The starting design is a nanobody modelled against an anti-sigma factor antagonist from Actinomycetes. Every structure and binding outcome here comes from computation, with nothing measured.

Target sequence: MTAIENADRPGRLSFAHHVVDGIRVVTMRGEIDHDVKDLFEEALLTGGDGAPPPRIVVDLGGVTFMDSSGINVLVAAHRRVSGERGWLRIAAAQESVLRVLQLVGVDTFIPCHPAIEQALSG

Starting nanobody: EVQLVESGGGLVQPGRSLTLSCAASGFTVSRASMTWYRQAPGKQRELVAFIVDGYTHYADSVKGRFTISRDNAKNSIYLQMNSLRPEDTALYYCAALLRRSSGSSYTYLYWGQGTQVTVSS

Predicted structure:
Amino acid sequence: MTAIENADRPGRLSFAHHVVDGIRVVTMRGEIDHDVKDLFEEALLTGGDGAPPPRIVVDLGGVTFMDSSGINVLVAAHRRVSGERGWLRIAAAQESVLRVLQLVGVDTFIPCHPAIEQALSG
Amino acid sequence: EVQLVESGGGLVQPGRSLTLSCAASGFTVSRASMTWYRQAPGKQRELVAFIVDGYTHYADSVKGRFTISRDNAKNSIYLQMNSLRPEDTALYYCAALLRRSSGSSYTYLYWGQGTQVTVSS
Repeated sequence: MTAIENADRPGRLSFAHHVVDGIRVVTMRGEIDHDVKDLFEEALLTGGDGAPPPRIVVDLGGVTFMDSSGINVLVAAHRRVSGERGWLRIAAAQESVLRVLQLVGVDTFIPCHPAIEQALSG
Repeated sequence: EVQLVESGGGLVQPGRSLTLSCAASGFTVSRASMTWYRQAPGKQRELVAFIVDGYTHYADSVKGRFTISRDNAKNSIYLQMNSLRPEDTALYYCAALLRRSSGSSYTYLYWGQGTQVTVSS
């Protein structure tokens, strides 16, 4: 096995992002587990297209699964963004993922909104 | 078999301290999101603190008084509770959200049985 074969395999997670009034909207699709933890973190933290302070909406509408690895990334991203006087909000989490966020308690400090429009307006 | 066993609860006077322990078996605490919850009679269960991969978070009501920690060698988490108040009286639960196993379609949230903390004069 070579690194080329691994590099050509599509991951379980894909993302795109765009900016709306200085807010970076990161739209995710797939499953979030340990295998994609670094990709998920990179998607949230390395795309500095928005104006400071960082303001991020994580659109989880296409995410069908999340485990403790995803929780780790969300918490780390929230802390970093908050330390830079920005914010991070979650939008459109599906029922299964929202249940995980609520049971762990992440929703007590990262706002979870049913739609992107609501997350953008706060 | 996954198990979470809480201990260290008791009856204490206001202003005193307690340390709660949660011993885990069947998984490695360093690979989980570990949470302390509490539930007072007639109230909903509420988050107290959690720890994942070295990051911690606390409910506002306990921030500065409680400290969550992890001992990977003992596969355990702890809750140090200082300056206890009557409103901290509750059944305290340890919970774990595990990393998905390779090849599995499932991830599970596990709960312990709880340990009672009563803060009273």

Numbering runs sequentially along each chain, not by an antibody scheme. The binder's CDR2 lies against a helical target surface that includes N72, V75, A76, R79 and F109. CDR3 reaches the target loops around D33, F65 and D67, CDR1 meets target S68, and framework Y37 rests on target L103 and V104.

The first round makes L97→Y and L98→T in CDR3. Binder L97 nestles against target D67, S68, V100 and V104, while L98 only grazes D67 and S68. In simulations of the complex, the variant is predicted to bind far less favorably than the start, which remains the running best. No reliable pose emerges, so neither substitution can be singled out.

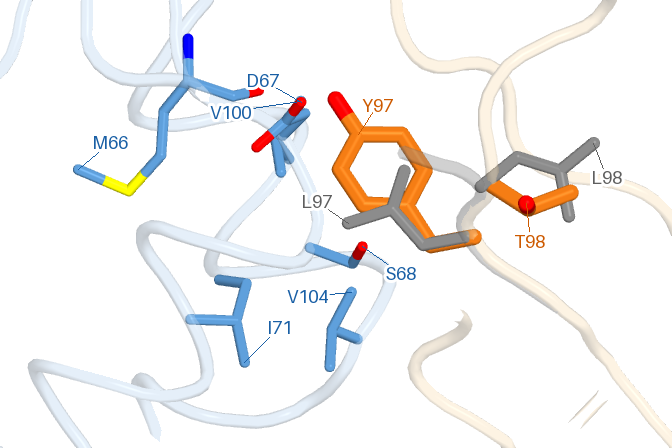
L97→Y and L98→T are overlaid on the earlier pose, with old side chains gray, new ones orange, and target residues including S68, V100 and V104 blue. These views use one predicted model apiece and draw its polar contacts as dashes; the text counts only contacts that most of the models share.

Consider R31→H with R100→Q. Binder R31 hydrogen-bonds through its backbone to target S68, and R100 forms salt bridges with target E31 and D33. Predicted affinity is sharply lowered, and the binder cannot be placed with confidence. Neutral glutamine cannot form those salt bridges, a plausible cost, though histidine may contribute.

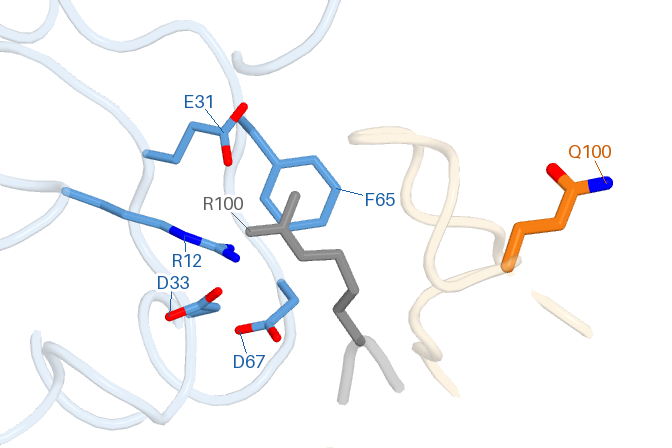
R100→Q is overlaid on the earlier pose beside target E31, D33 and F65.

Y55→F removes the hydroxyl from a CDR2 ring that lies on target V75, A76 and R79. Following this substitution, the nanobody is predicted to bind much more weakly. The hydroxyl appears to matter, but there is no dependable pose to show why.

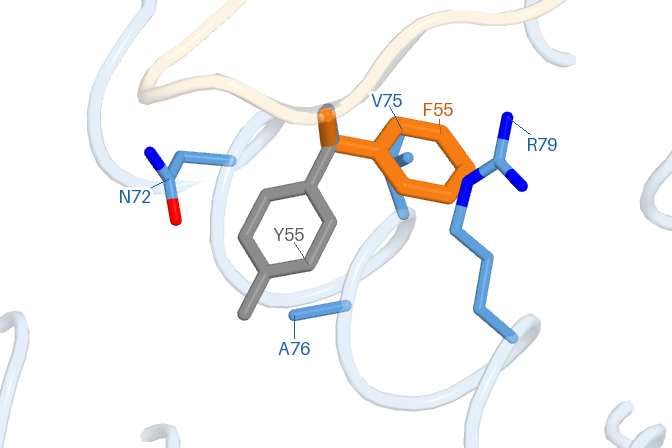
Y55→F is overlaid on the earlier pose near target V75, A76 and R79.

The next round pairs S33→M in CDR1 with H57→S in CDR2. Binder S33 skims target S68, I71 and V104, and H57 leans on target F109. The computed verdict is probably much looser binding, again with an uncertain pose. Methionine may crowd the interface, or serine may be too short to reach F109.

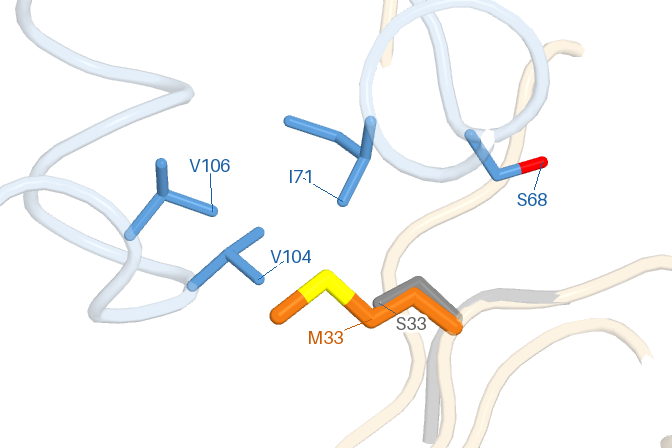
S33→M is overlaid on the earlier pose among target S68, I71 and V104.

R31→D reverses the charge of a CDR1 residue whose contact is a backbone hydrogen bond to target S68. The variant's modelled binding far outperforms the start, making it the running best. Binder D31 keeps that bond and S33 gains hydrogen bonds to S68, although binder Y37, D53 and R99 give up bonds. The aspartate side chain has no direct partner, so the benefit may come through overall charge or loop positioning.

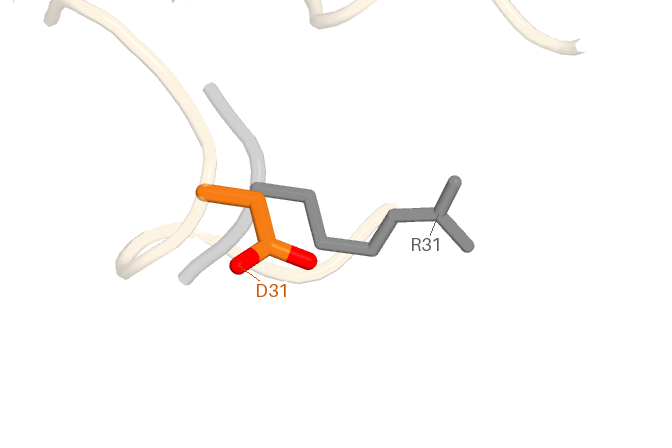
R31→D is shown with no target residue close enough to draw.

L98→Q and R100→K come next. Binder L98 now bonds backbone to backbone with target S68, and R100 bridges target E31 and D33. Judged against the running best, the pair confers greatly diminished predicted binding. Q98 keeps its backbone bond, but K100 bridges only D33, and binder S33 loses its bonds to S68. Lysine perhaps cannot span both acids as arginine's broad guanidinium group does, though its effect is not isolated.

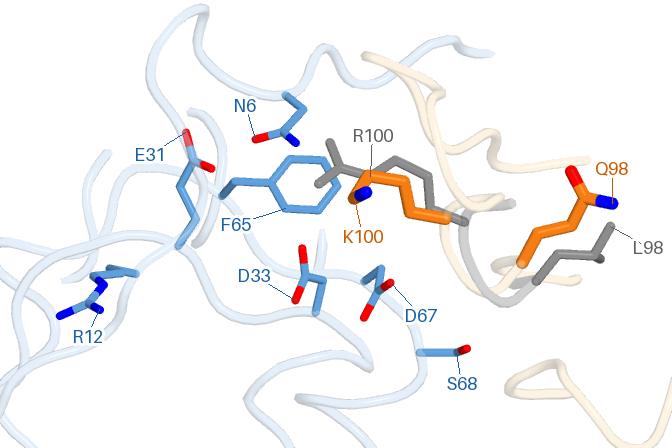
R100→K and L98→Q appear with target E31, D33, F65 and S68.

Another round combines D53→G and T107→P. In the running best, binder D53 only brushes target N72, and T107 has no lasting contact. In simulations, this variant is predicted to bind more favorably, and both substitutions are carried forward. Neither new residue gains a steady contact, but hydrogen bonding to target S68 shifts from binder S33 to the backbones of L98 and R99. Flexible glycine or rigid proline may help the loops settle.

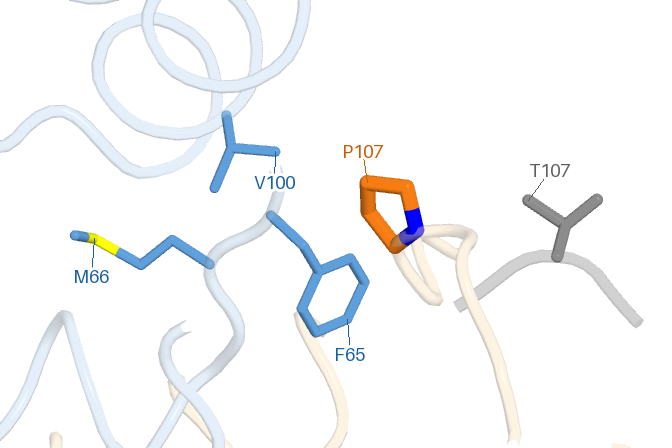
T107→P is shown near target F65, M66 and V100, with the old binder overlaid on the new pose.

Consider R100→D, which replaces the arginine paired with target E31 and D33. Relative to the running best, computed affinity falls steeply. D100 still touches target F65 and D67, but the salt bridges vanish. A negative side chain probably suits this acidic patch poorly.

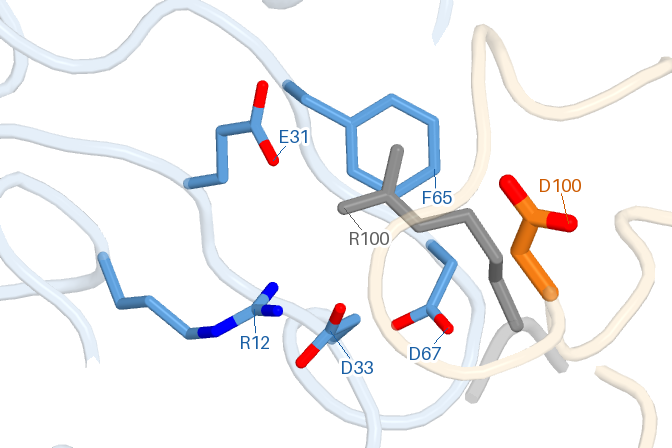
R100→D appears beside target E31, D33, F65 and D67.

S33→T and S102→Y alter binder residues in only faint contact, S33 with target S68, I71 and V104, and S102 with target D35. Following these substitutions, the nanobody is expected to bind more strongly, and it becomes the running best. T33 hydrogen-bonds to S68 and presses against V104, while Y102 finds no consistent partner. Threonine's extra methyl group may fill a small gap, but the credit cannot be divided between the two.

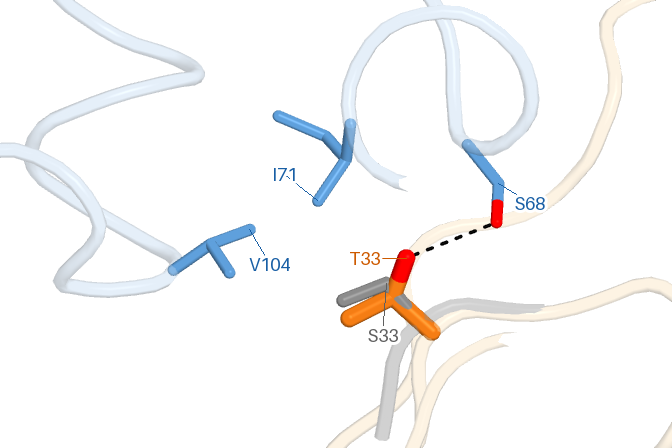
S33→T is shown among target S68, I71 and V104.

The following round makes L98→P and R99→S. Binder L98 holds its backbone bond to target S68, and R99 rests on target H34. The prediction flags this pair as probably looser than the running best. Both new residues make only glancing contact. Proline has no amide hydrogen to donate and serine has little reach, so either could explain the loss.

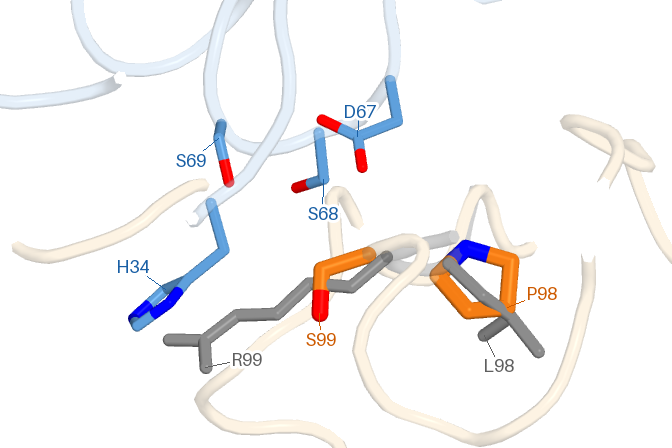
L98→P and R99→S appear with target H34, D67, S68 and S69.

R100→Y puts an aromatic ring where arginine bridges target E31 and D33 and lies along F65. In predicted binding, the variant underperforms the running best by a wide margin. Y100 retains the F65 contact and the backbone bond to target D67, suggesting that these cannot make up for lost charge pairing.

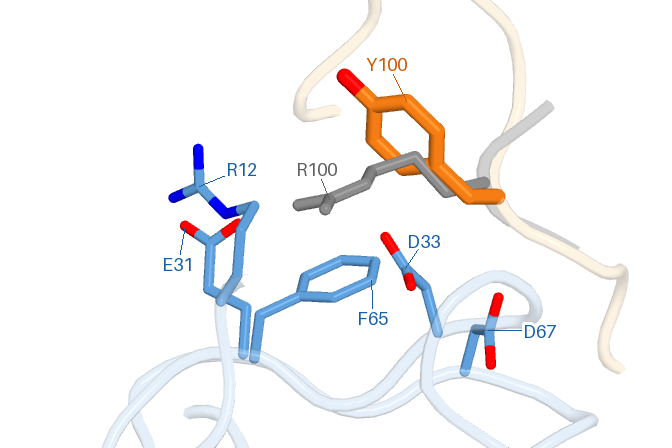
R100→Y is shown beside target E31, D33, F65 and D67.

Next are T33→N and S105→M. Binder T33 engages target S68 and V104, while S105 just reaches target F65. Judged against the running best, the pair confers much weaker modelled binding. N33 bonds to the S68 backbone and touches target I71 but leaves V104, and M105 makes no stable contact. A polar amide may be a poor match for this partly hydrophobic spot, though methionine could share the blame.

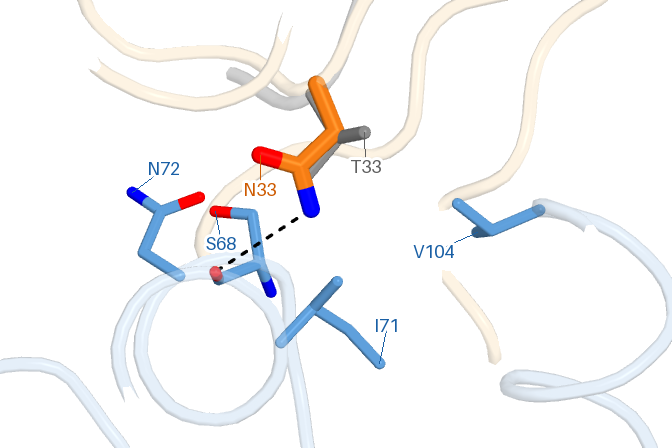
T33→N appears among target S68, I71, N72 and V104.

T33→G and S105→A trim the same binder positions, the first facing target S68 and V104 and the second near F65. In simulations, the variant is predicted to bind less favorably than the running best. G33 scarcely meets S68, and A105 has no regular partner. Losing threonine's packing on V104 is a plausible cause, although contacts elsewhere shift too.

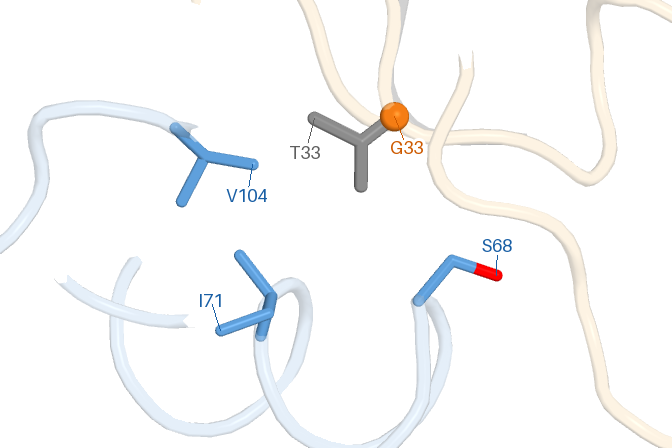
T33→G is shown with target S68, I71 and V104.

Consider L98→P with P107→T. Binder L98 bonds to the backbone of target S68, and P107 now sits against target F65 and V100. Predicted affinity is lowered. P98 loses the backbone bond, and T107 trades V100 for target D67. Both variants with P98 lack that bond and fare worse, which suggests that it helps, but neither tests proline alone.

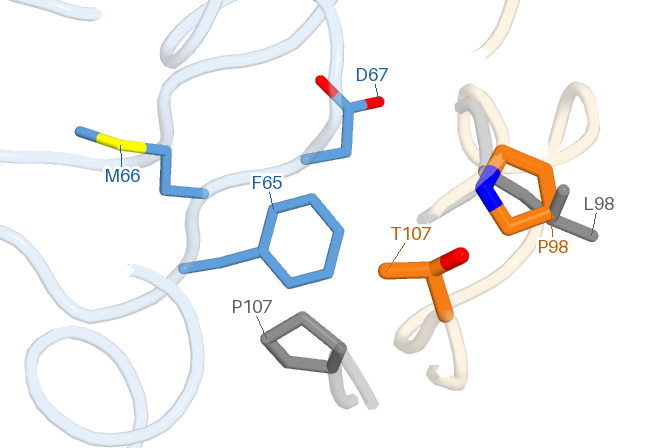
L98→P and P107→T are shown near target F65, M66 and D67, with the old binder overlaid on the new pose.

A32→L and R100→S change a binder alanine at the edge of target S68 and the arginine bridging target E31 and D33. Following these substitutions, the nanobody is predicted to bind more weakly. L32 remains peripheral, S100 disengages, and binder L98 loses its backbone bond. Binder R99 and Y106 move onto target F65, perhaps cushioning the loss of the salt bridges.

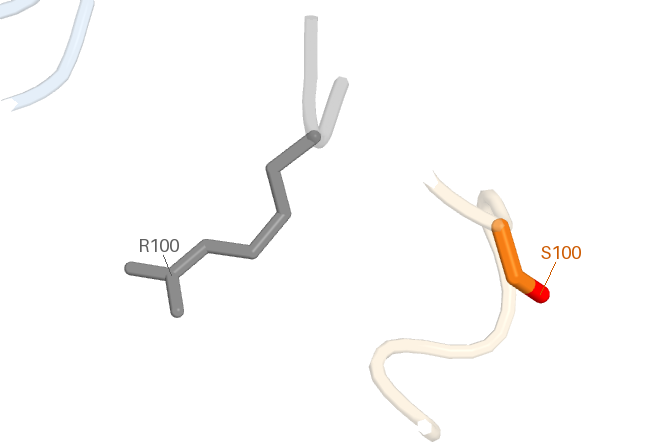
R100→S is shown with the old binder overlaid on the new pose and no target residue close enough to draw.

L97→F enlarges a binder side chain lying against target S68, V100 and V104. Its computed binding is probably indistinguishable from that of the running best, so leucine stays. F97 adds contact with target D67 and I71 and a backbone bond to S68, while binder T33 lets go of V104 and P107 of V100. These gains and losses may cancel. Since a ring fits here, the earlier Y97 result may reflect its hydroxyl, the accompanying T98 or the different parent design.

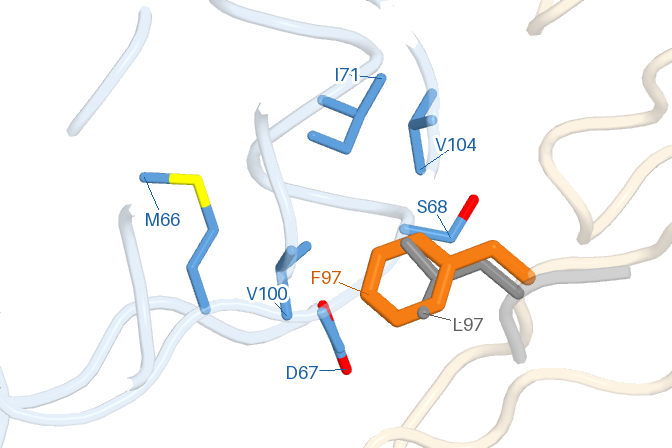
L97→F appears among target D67, S68, I71, V100 and V104.

T33→V swaps a hydroxyl for a methyl on the binder residue that bonds to target S68 and touches V104. The variant's predicted binding roughly parallels the running best, which keeps threonine. V33 fits against target S68, I71 and V104 without hydrogen bonds, while the backbones of binder D31 and R99 pick up bonds to S68. A compact, branched shape seems to matter more here than the hydroxyl.

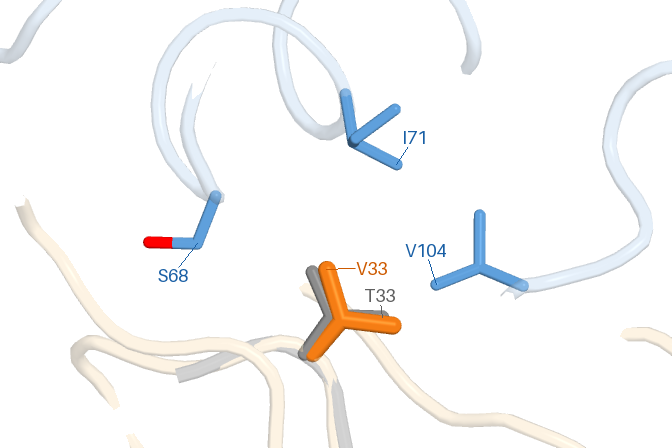
T33→V is shown with target S68, I71 and V104.

The best design overall carries R31→D, S33→T, D53→G, S102→Y and T107→P. It is predicted to bind far better than the start, with a confidently modelled interface.

Final nanobody: EVQLVESGGGLVQPGRSLTLSCAASGFTVSDATMTWYRQAPGKQRELVAFIVGGYTHYADSVKGRFTISRDNAKNSIYLQMNSLRPEDTALYYCAALLRRSYGSSYPYLYWGQGTQVTVSS

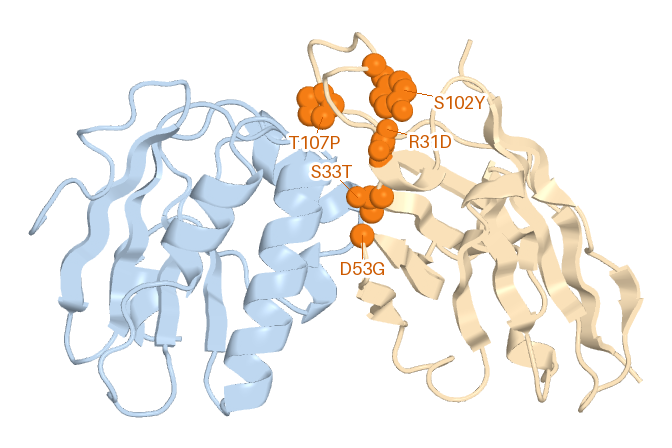
The whole final complex shows the target in pale blue and the binder in pale orange, with side chains that differ from the start as orange spheres.

The predictions favor arginine at binder position 100, where it pairs with target E31 and D33 and lies along F65. Around target S68 and V104, they favor a small branched residue at binder 33 (threonine or valine), a hydrophobic one at 97 (leucine or phenylalanine), and a backbone at 98 that can hydrogen-bond. In CDR2, Y55 is preferred with its hydroxyl, and together with F50, V52 and H57 it covers the target surface around V75, R79 and F109. Aspartate is favored over arginine at binder 31, while G53 and P107 are supported only as a pair, and Y102 only alongside T33.

The clearest things to avoid are an acidic or aromatic residue at binder 100 and phenylalanine at 55. Paired substitutions also argue, less directly, against lysine, glutamine or serine at 100, proline at 98, and glycine, asparagine or methionine at 33.